Researcher: An arginine sits in a loop at this site on bacterial RlpA, a probable endolytic peptidoglycan transglycosylase. Facing it is a 93-residue minibinder.

The target sequence is: MIRLLLLPLLLSAPVVAESRLLRVVDGAASWYGPGFYGRRTASGETLRQGTMTAAHRTLPFGTRVRVTNLTNGKTVVVRINDRGPHRQHRVIDLAQGAATELKMISDGEVPVRLEVLP

The starting binder is: MTYEEKLKKLLKKYLKALEKAIDKYSGEKKKEYKKVLKEEKKKGKDRLKEAKDFKLSKKGFLVKLNNAFLAAVGADPDLEKFFDEFEEKYLKE

This is the structural model for those sequences.
């Protein structure tokens, strides 16, 4: 009997994966404040106050991520240009510009949903 | 008590509790953490000014203090537990 199912289709199928929205992750976000401005991020960029950028542990630099603040429904799109956060329950650290748009400055940390964009 | 007085009191409690938590470590890690704590103590006025400028809540202030310490020393599950417990205590007050 051909257990292979051979169907070679398993080996050679021309699979086209749809890659519209590949990853959705919930977790906490914080933001990093003015003590970090002027430092180079892990991508080599200089961190500036108004940027719409963020730190993520593993996403490639340049990846765009939609961040939704789950307490108020506000969203922002950020570009990954740094590494972190260090705390396990956090999924992203935002530059101040992004945190301002999310209305999360006073709270310091909020629950978020990340949607990795193509 | 004024906003600034509340945060000054909270900062003092935080630094004292963090020092006690660090005292539980030994060896080179303890030395490193003590050095970072000393630097954070020197920055107290700057931390309070930042909190005032951004109108941080008590929670927001603790989050920023914890982030600054962890950024200097790196990941540590025992410190994360201490930070979570300290934050939880002061969310109820």
């Amino acid at each position: 009997m051909i257990r292979l199912l051979l169907l070679p289709l398993l080996l050679s199928a021309p699979v086209v994966a749809e890659s519209r929205l590949l990853r959705v992750v919930d977790g906490a976000a914080s933001w990093y404040g003015p003590g970090f401005y002027g430092r180079r991020t892990a991508s080599g960029e200089t961190l500036r106050q108004g940027t719409m950028t963020a730190a993520h542990r593993t996403l490639p630099f340049g990846t765009r991520v939609r961040v939704t603040n789950l307490t108020n429904g506000k969203t922002v799109v950020v570009r990954i240009n740094d590494r972190g956060p260090h705390r396990q329950h956090r999924v992203i650290d935002l530059a101040q510009g992004a945190a301002t748009e999310l209305k999360m400055i006073s709270d310091g940390e909020v629950p978020v949903r990340l949607e990795v964009l193509p | 008590m004024t906003y600034e007085e509340k945060l000054k009191k909270l900062l003092k409690k935080y630094l004292k509790a963090l020092e006690k938590a660090i005292d539980k470590y030994s060896g080179e890690k303890k030395k490193e953490y003590k050095k970072v704590l000393k630097e954070e103590k020197k920055k107290g006025k700057d931390r309070l000014k930042e909190a005032k400028d951004f109108k941080l809540s008590k929670k927001g202030f603790l989050v920023k203090l914890n982030n600054a310490f962890l950024a200097a020393v790196g990941a540590d599950p025992d410190l994360e537990k201490f930070f979570d417990e300290f934050e939880e205590k002061y969310l109820k007050e």

Modeller: Every structure here, and every verdict on binding, is computed rather than measured. Each variant is built on and compared with the baseline, the best design so far.

Researcher: Do the binder swaps E50V and K64Q favour binding or disfavour it?

Modeller: They are predicted to favour it, and both enter the baseline. In helix 2, Val50 rests against target Pro34, which glutamate only grazed. In helix 3, Gln64 keeps lysine's packing and backbone hydrogen bond with target Trp31. Binder Phe83 also gains contact with target Arg87. Neither swap can take sole credit.

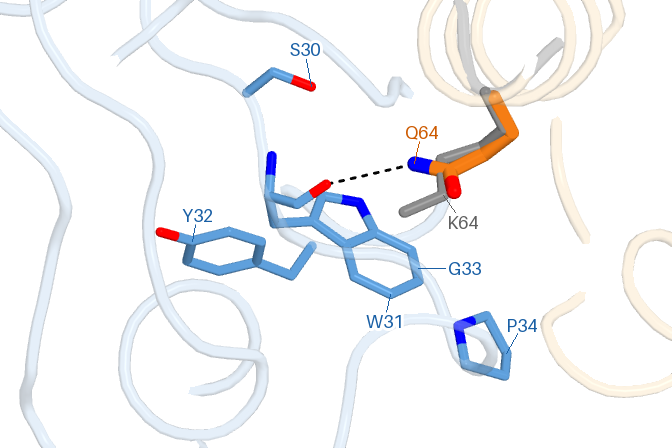
K64Q beside target Trp31 and Pro34, with the old side chain gray, the new orange and target residues blue. Here and below, any dashes link polar atoms that lie close in one sampled model; the text counts only contacts that most of the models share.

Researcher: I'm worried V63R might wreck binding. Should I be?

Modeller: Yes, predicted binding worsens sharply. Val63, in helix 3, lies against target Gly108 and Glu109. The variant cannot be placed reliably, so crowding by the long arginine is only a guess.

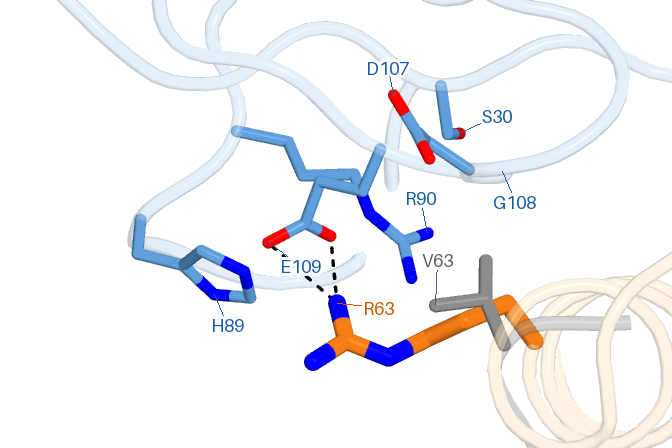
V63R near target Arg90, Gly108 and Glu109.

Researcher: How do Q64F and E80I affect recognition of the target?

Modeller: Predicted recognition suffers badly. Phe64 gives up the hydrogen bond and packing with target Trp31. In helix 4, Ile80 still touches target Arg87 but loses glutamate's bond to the Gln88 backbone. Neither new side chain can hydrogen-bond, which may explain the loss.

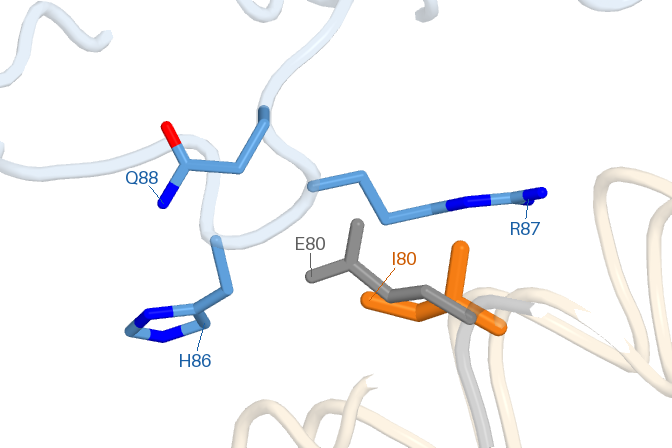
E80I beside target Arg87 and Gln88.

Researcher: Is the variant with V63K and N67W predicted to bind more strongly?

Modeller: No, it is expected to bind far more weakly. Lys63 pairs with target Glu109 but brings positive charge near target Arg87. Trp67 trades asparagine's hydrogen bonds to target Ser30 and Arg90 for one to Asp93 and contact with Tyr32 and Phe36. Repulsion or bulk could be responsible.

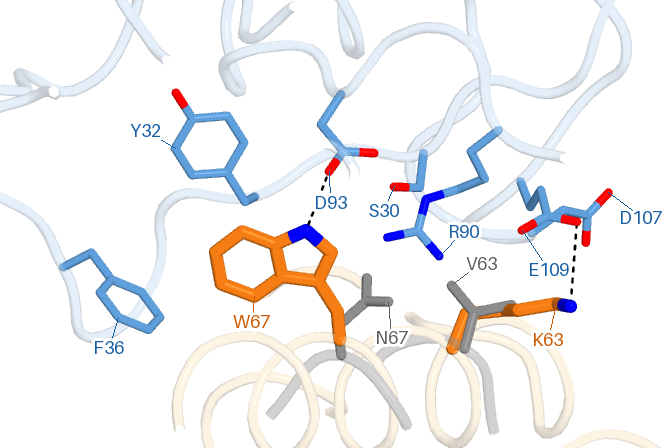
N67W and V63K among target Tyr32, Phe36, Asp93 and Glu109.

Researcher: Do E80V and D84R help binding or hinder it?

Modeller: They hinder it greatly in the prediction, leaving no trustworthy complex. In the baseline, Glu80 lies against target Arg87 and Asp84 forms a salt bridge with it. Removing both acids and adding a positive charge plausibly turns attraction into repulsion.

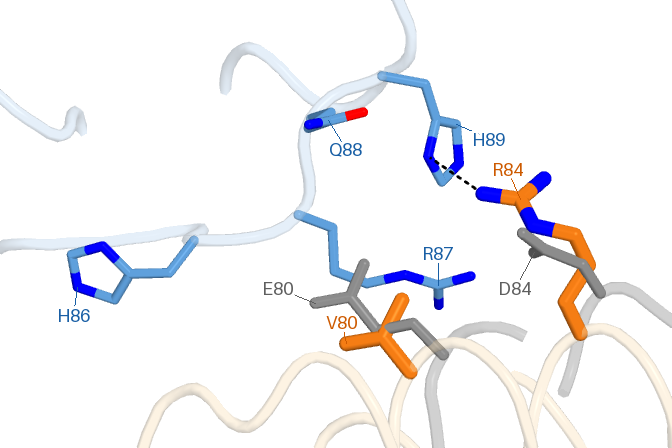
E80V and D84R near target Arg87 and Gln88.

Researcher: Should I worry about V63N with E87D?

Modeller: Yes, binding is predicted to worsen. Asn63 hydrogen-bonds to target Ser30, Arg90 and Gly108, but binder Gln64 loses its hold on target Trp31. Shortening the binder's Glu87, in helix 4, also removes its salt bridge to the target's Arg87.

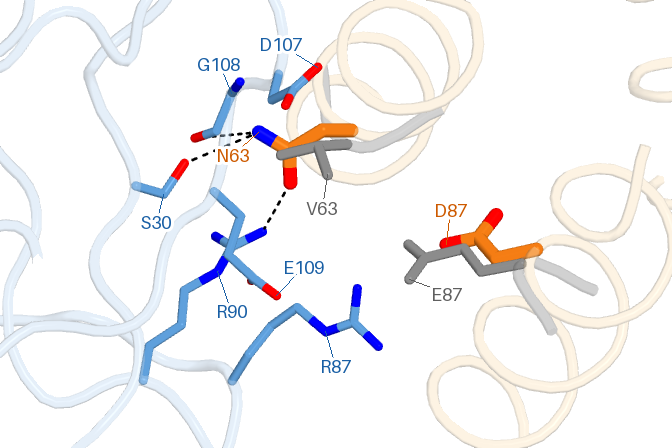
V63N and E87D with target Ser30, Arg87, Arg90 and Gly108.

Researcher: What happens to recognition with L56N and V63L?

Modeller: It is predicted to fall steeply. The binder's loop residue Leu56 normally nestles against target Ile105, a greasy partner that should suit asparagine poorly. Without a dependable structure, though, the cause stays open.

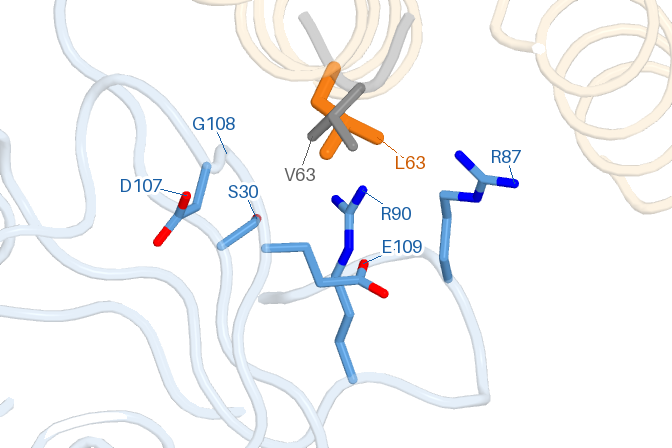
V63L near target Gly108 and Glu109.

Researcher: Should K59R with N67Y bind more strongly?

Modeller: No, predicted binding is comparable, so the baseline stays. Arg59, in helix 3, loses lysine's hydrogen bond to the target's Glu109 backbone. Tyr67 exchanges asparagine's hydrogen bonds for packing against target Tyr32, Phe36 and Asp93. Gains may offset losses, and a ring at 67 seems tolerable.

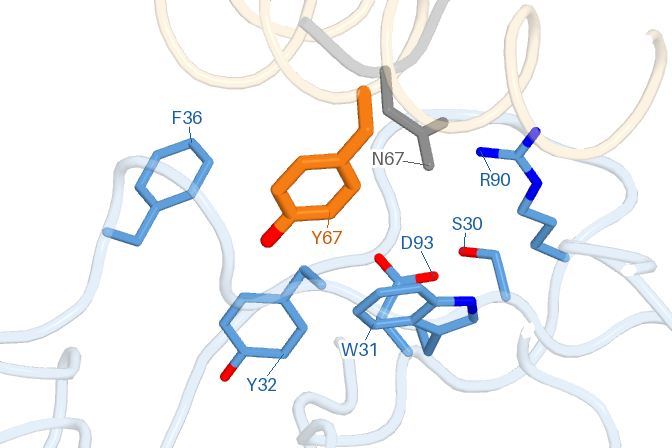
N67Y among target Tyr32, Phe36 and Asp93.

Researcher: Does V63L with A75I favour binding or disfavour it?

Modeller: It strongly disfavours modelled binding. Leu63 keeps valine's partners, and the loop residue Ile75 meets target His86 more fully than alanine did. Those contacts don't explain the drop, although elsewhere binder Glu80 loses its bond to target Gln88, and binder Phe83 leaves target Arg87.

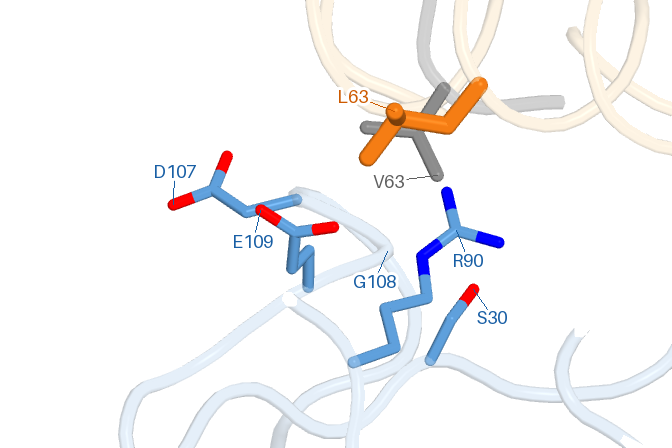
V63L beside target Arg90, Gly108 and Glu109.

Researcher: Could V63A and Q64M damage binding?

Modeller: Yes, severely, according to the prediction, which yields no reliable arrangement. Alanine offers less surface to target Gly108 and Glu109, and methionine cannot donate glutamine's hydrogen bond to target Trp31. Either might matter.

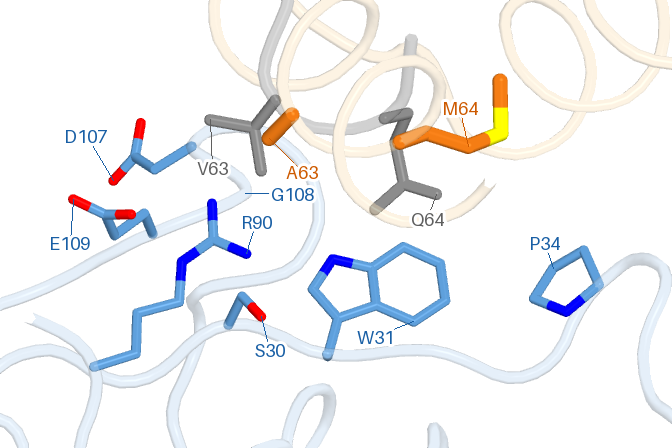
V63A and Q64M near target Trp31, Gly108 and Glu109.

Researcher: Help me understand how V63Q with E87D affects recognition.

Modeller: Computed recognition is far poorer. Gln63 bonds to target Arg90 but loses valine's packing against Gly108, while binder Asp87 seems too short to keep the salt bridge with target Arg87. Again, a new hydrogen bond at 63 fails to rescue the pair.

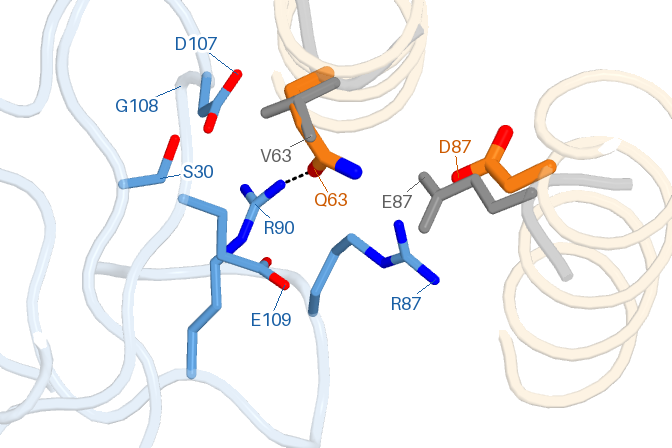
V63Q and E87D with target Arg87, Arg90 and Glu109.

Researcher: Is the L56V variant predicted to bind more strongly?

Modeller: No, predicted binding is much weaker. Valine only brushes target Ile105, where leucine sat firmly, and binder Glu87 loses its salt bridge too. This lone swap suggests that position 56 needs reach as well as hydrophobicity.

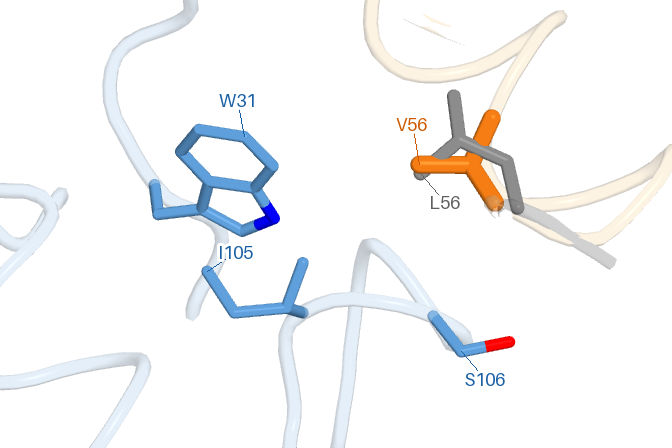
L56V beside target Trp31, Ile105 and Ser106.

Researcher: Does E80D work for binding or against it?

Modeller: For it, in the prediction, and Asp80 joins the baseline. It keeps the bond to the target's Gln88 backbone and adds a salt bridge with target Arg87. The shorter side chain apparently places the same charge better.

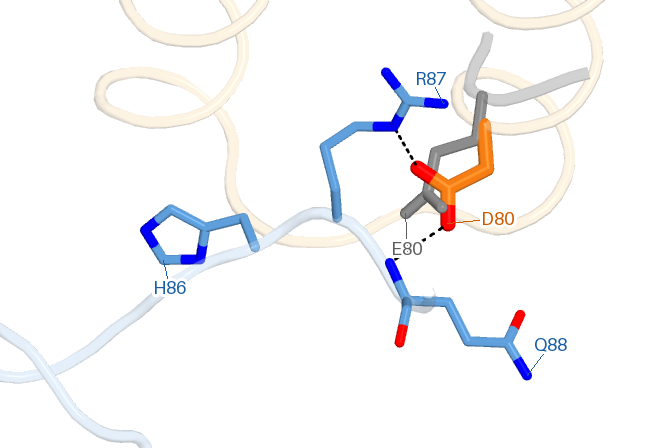
E80D beside target Arg87 and Gln88.

Researcher: I'm uneasy about S57F with D80H. Should I be?

Modeller: Yes, a large loss of binding is expected. In the binder's loop, Phe57 keeps the backbone-to-backbone bond with target Ser106 but replaces serine's other hydrogen bonds there with packing. His80 still touches target Arg87, without aspartate's salt bridge or its bond to Gln88.

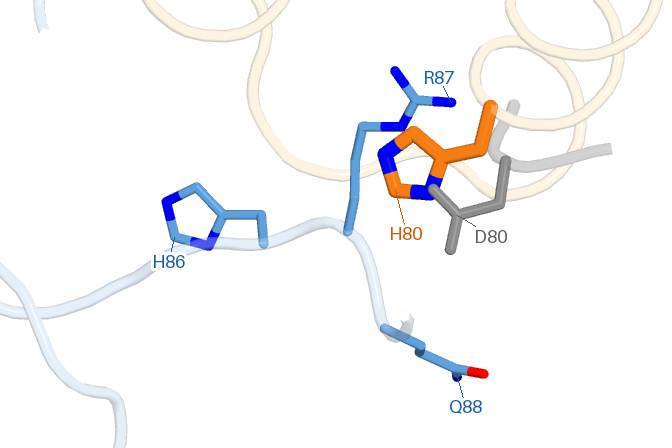
D80H beside target Arg87 and Gln88.

Researcher: What do V63H and D84Q do to recognition?

Modeller: Predicted recognition suffers. His63 retains valine's partners and bonds to target Arg90, but neutral Gln84 loses the salt bridge with target Arg87. The missing charge may contribute, though the swaps cannot be separated.

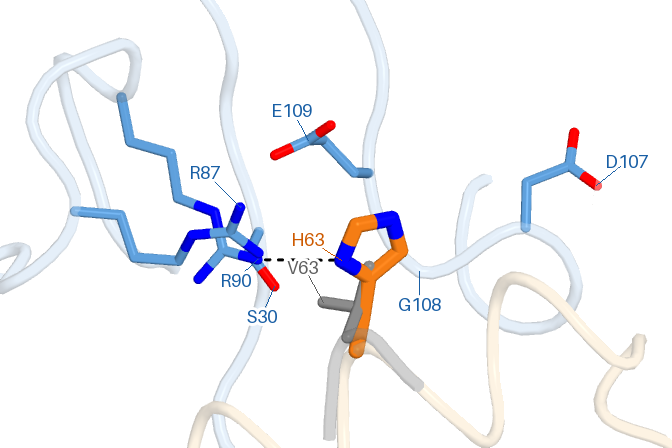
V63H near target Arg90, Gly108 and Glu109.

Researcher: Is the variant with V50E and N66E expected to bind more strongly?

Modeller: Yes, modelled binding is stronger, and both swaps carry forward. The restored Glu50 now lies against target Pro34, as valine did. In helix 3, Asn66 hardly reached target Arg87, whereas Glu66 forms salt bridges with it and Arg90. An acid suits that patch, but either swap could supply the gain.

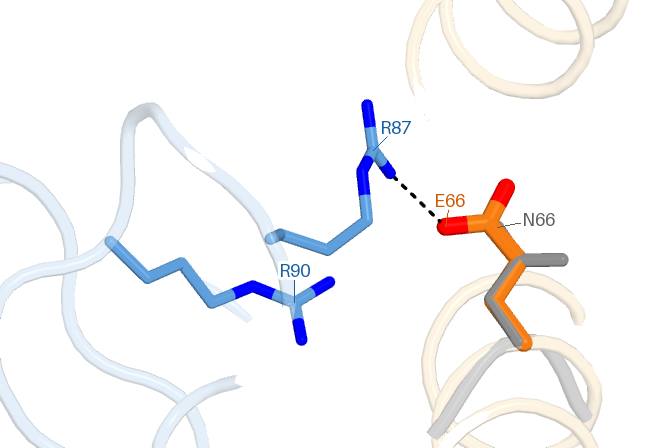
N66E with target Arg87 and Arg90.

Researcher: Do L56P and G60K favour binding or disfavour it?

Modeller: They heavily disfavour predicted binding. Pro56 abandons target Ile105, while Lys60, in helix 3, presses against target Trp31, Asp107 and Gly108, where glycine made little contact. Binder Phe54 loses target Gln96 and Ile105, and binder Lys55 its backbone bond to target Ser106, suggesting that this stretch is dislodged.

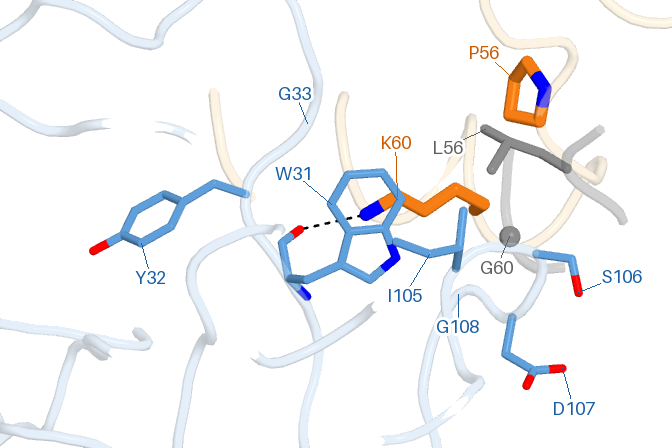
G60K and L56P among target Trp31, Ile105, Asp107 and Gly108.

Researcher: Might E66S wreck binding?

Modeller: No, it seems to leave predicted binding alone, and the baseline keeps Glu66. Serine only skims target Arg87 and Arg90, so those salt bridges look dispensable and may not explain the earlier gain.

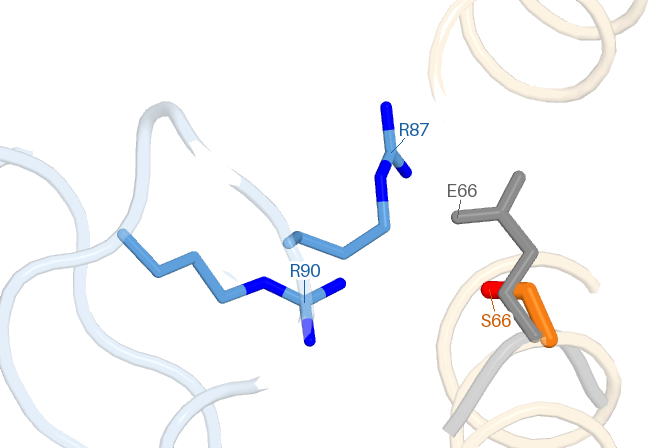
E66S with target Arg87 and Arg90.

Researcher: How does recognition respond to E66R and L70E?

Modeller: It declines in the prediction. Arg66 replaces the salt bridges with a like charge beside target Arg87. Glu70, also in helix 3, pairs with that arginine but gives up leucine's packing against it and target His86. Repulsion and lost packing are both plausible causes.

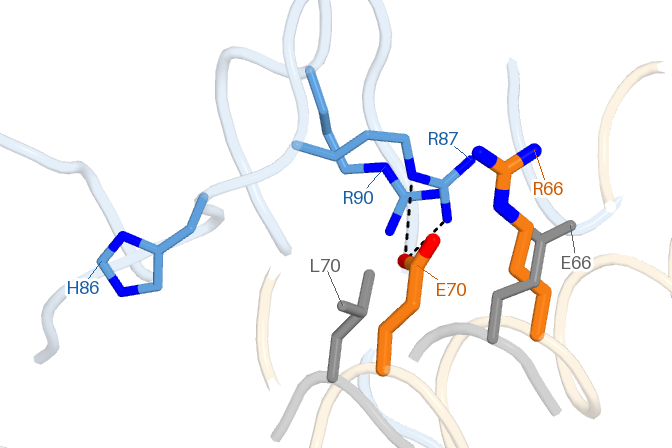
E66R and L70E near target His86, Arg87 and Arg90.

Researcher: Which design is best overall?

Modeller: The one carrying K64Q, N66E and E80D. It ranks far above the start, with a confidently predicted interface.

Its sequence is: MTYEEKLKKLLKKYLKALEKAIDKYSGEKKKEYKKVLKEEKKKGKDRLKEAKDFKLSKKGFLVQLENAFLAAVGADPDLDKFFDEFEEKYLKE

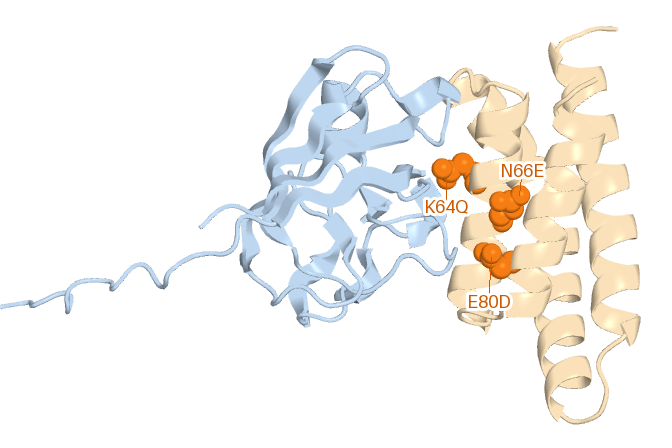
The final complex, with the target pale blue, the binder pale orange and side chains that differ from the start as orange spheres.

Researcher: What does this target want from a binder?

Modeller: The predictions favour acids around target Arg87: binder Asp80, Asp84 and Glu87, with Leu70 and Phe83 supplying packing. The clearest evidence is for aspartate over glutamate at 80, while 66 accepts glutamate or serine.

They also favour a hydrogen-bond donor such as Gln64 facing the target's Trp31 backbone, hydrophobic Phe54 and Leu56 against target Ile105, and small, polar Ser57 beside target Ser106. Binder Asn67 bonds to target Ser30 and Arg90, though tyrosine appears tolerable there.

Keep the binder's Val63, since every variant replacing it fares worse, although only arginine appears as a lone swap. Avoid shortening Leu56, and avoid stripping the helix 4 acids or bringing positive charge near target Arg87.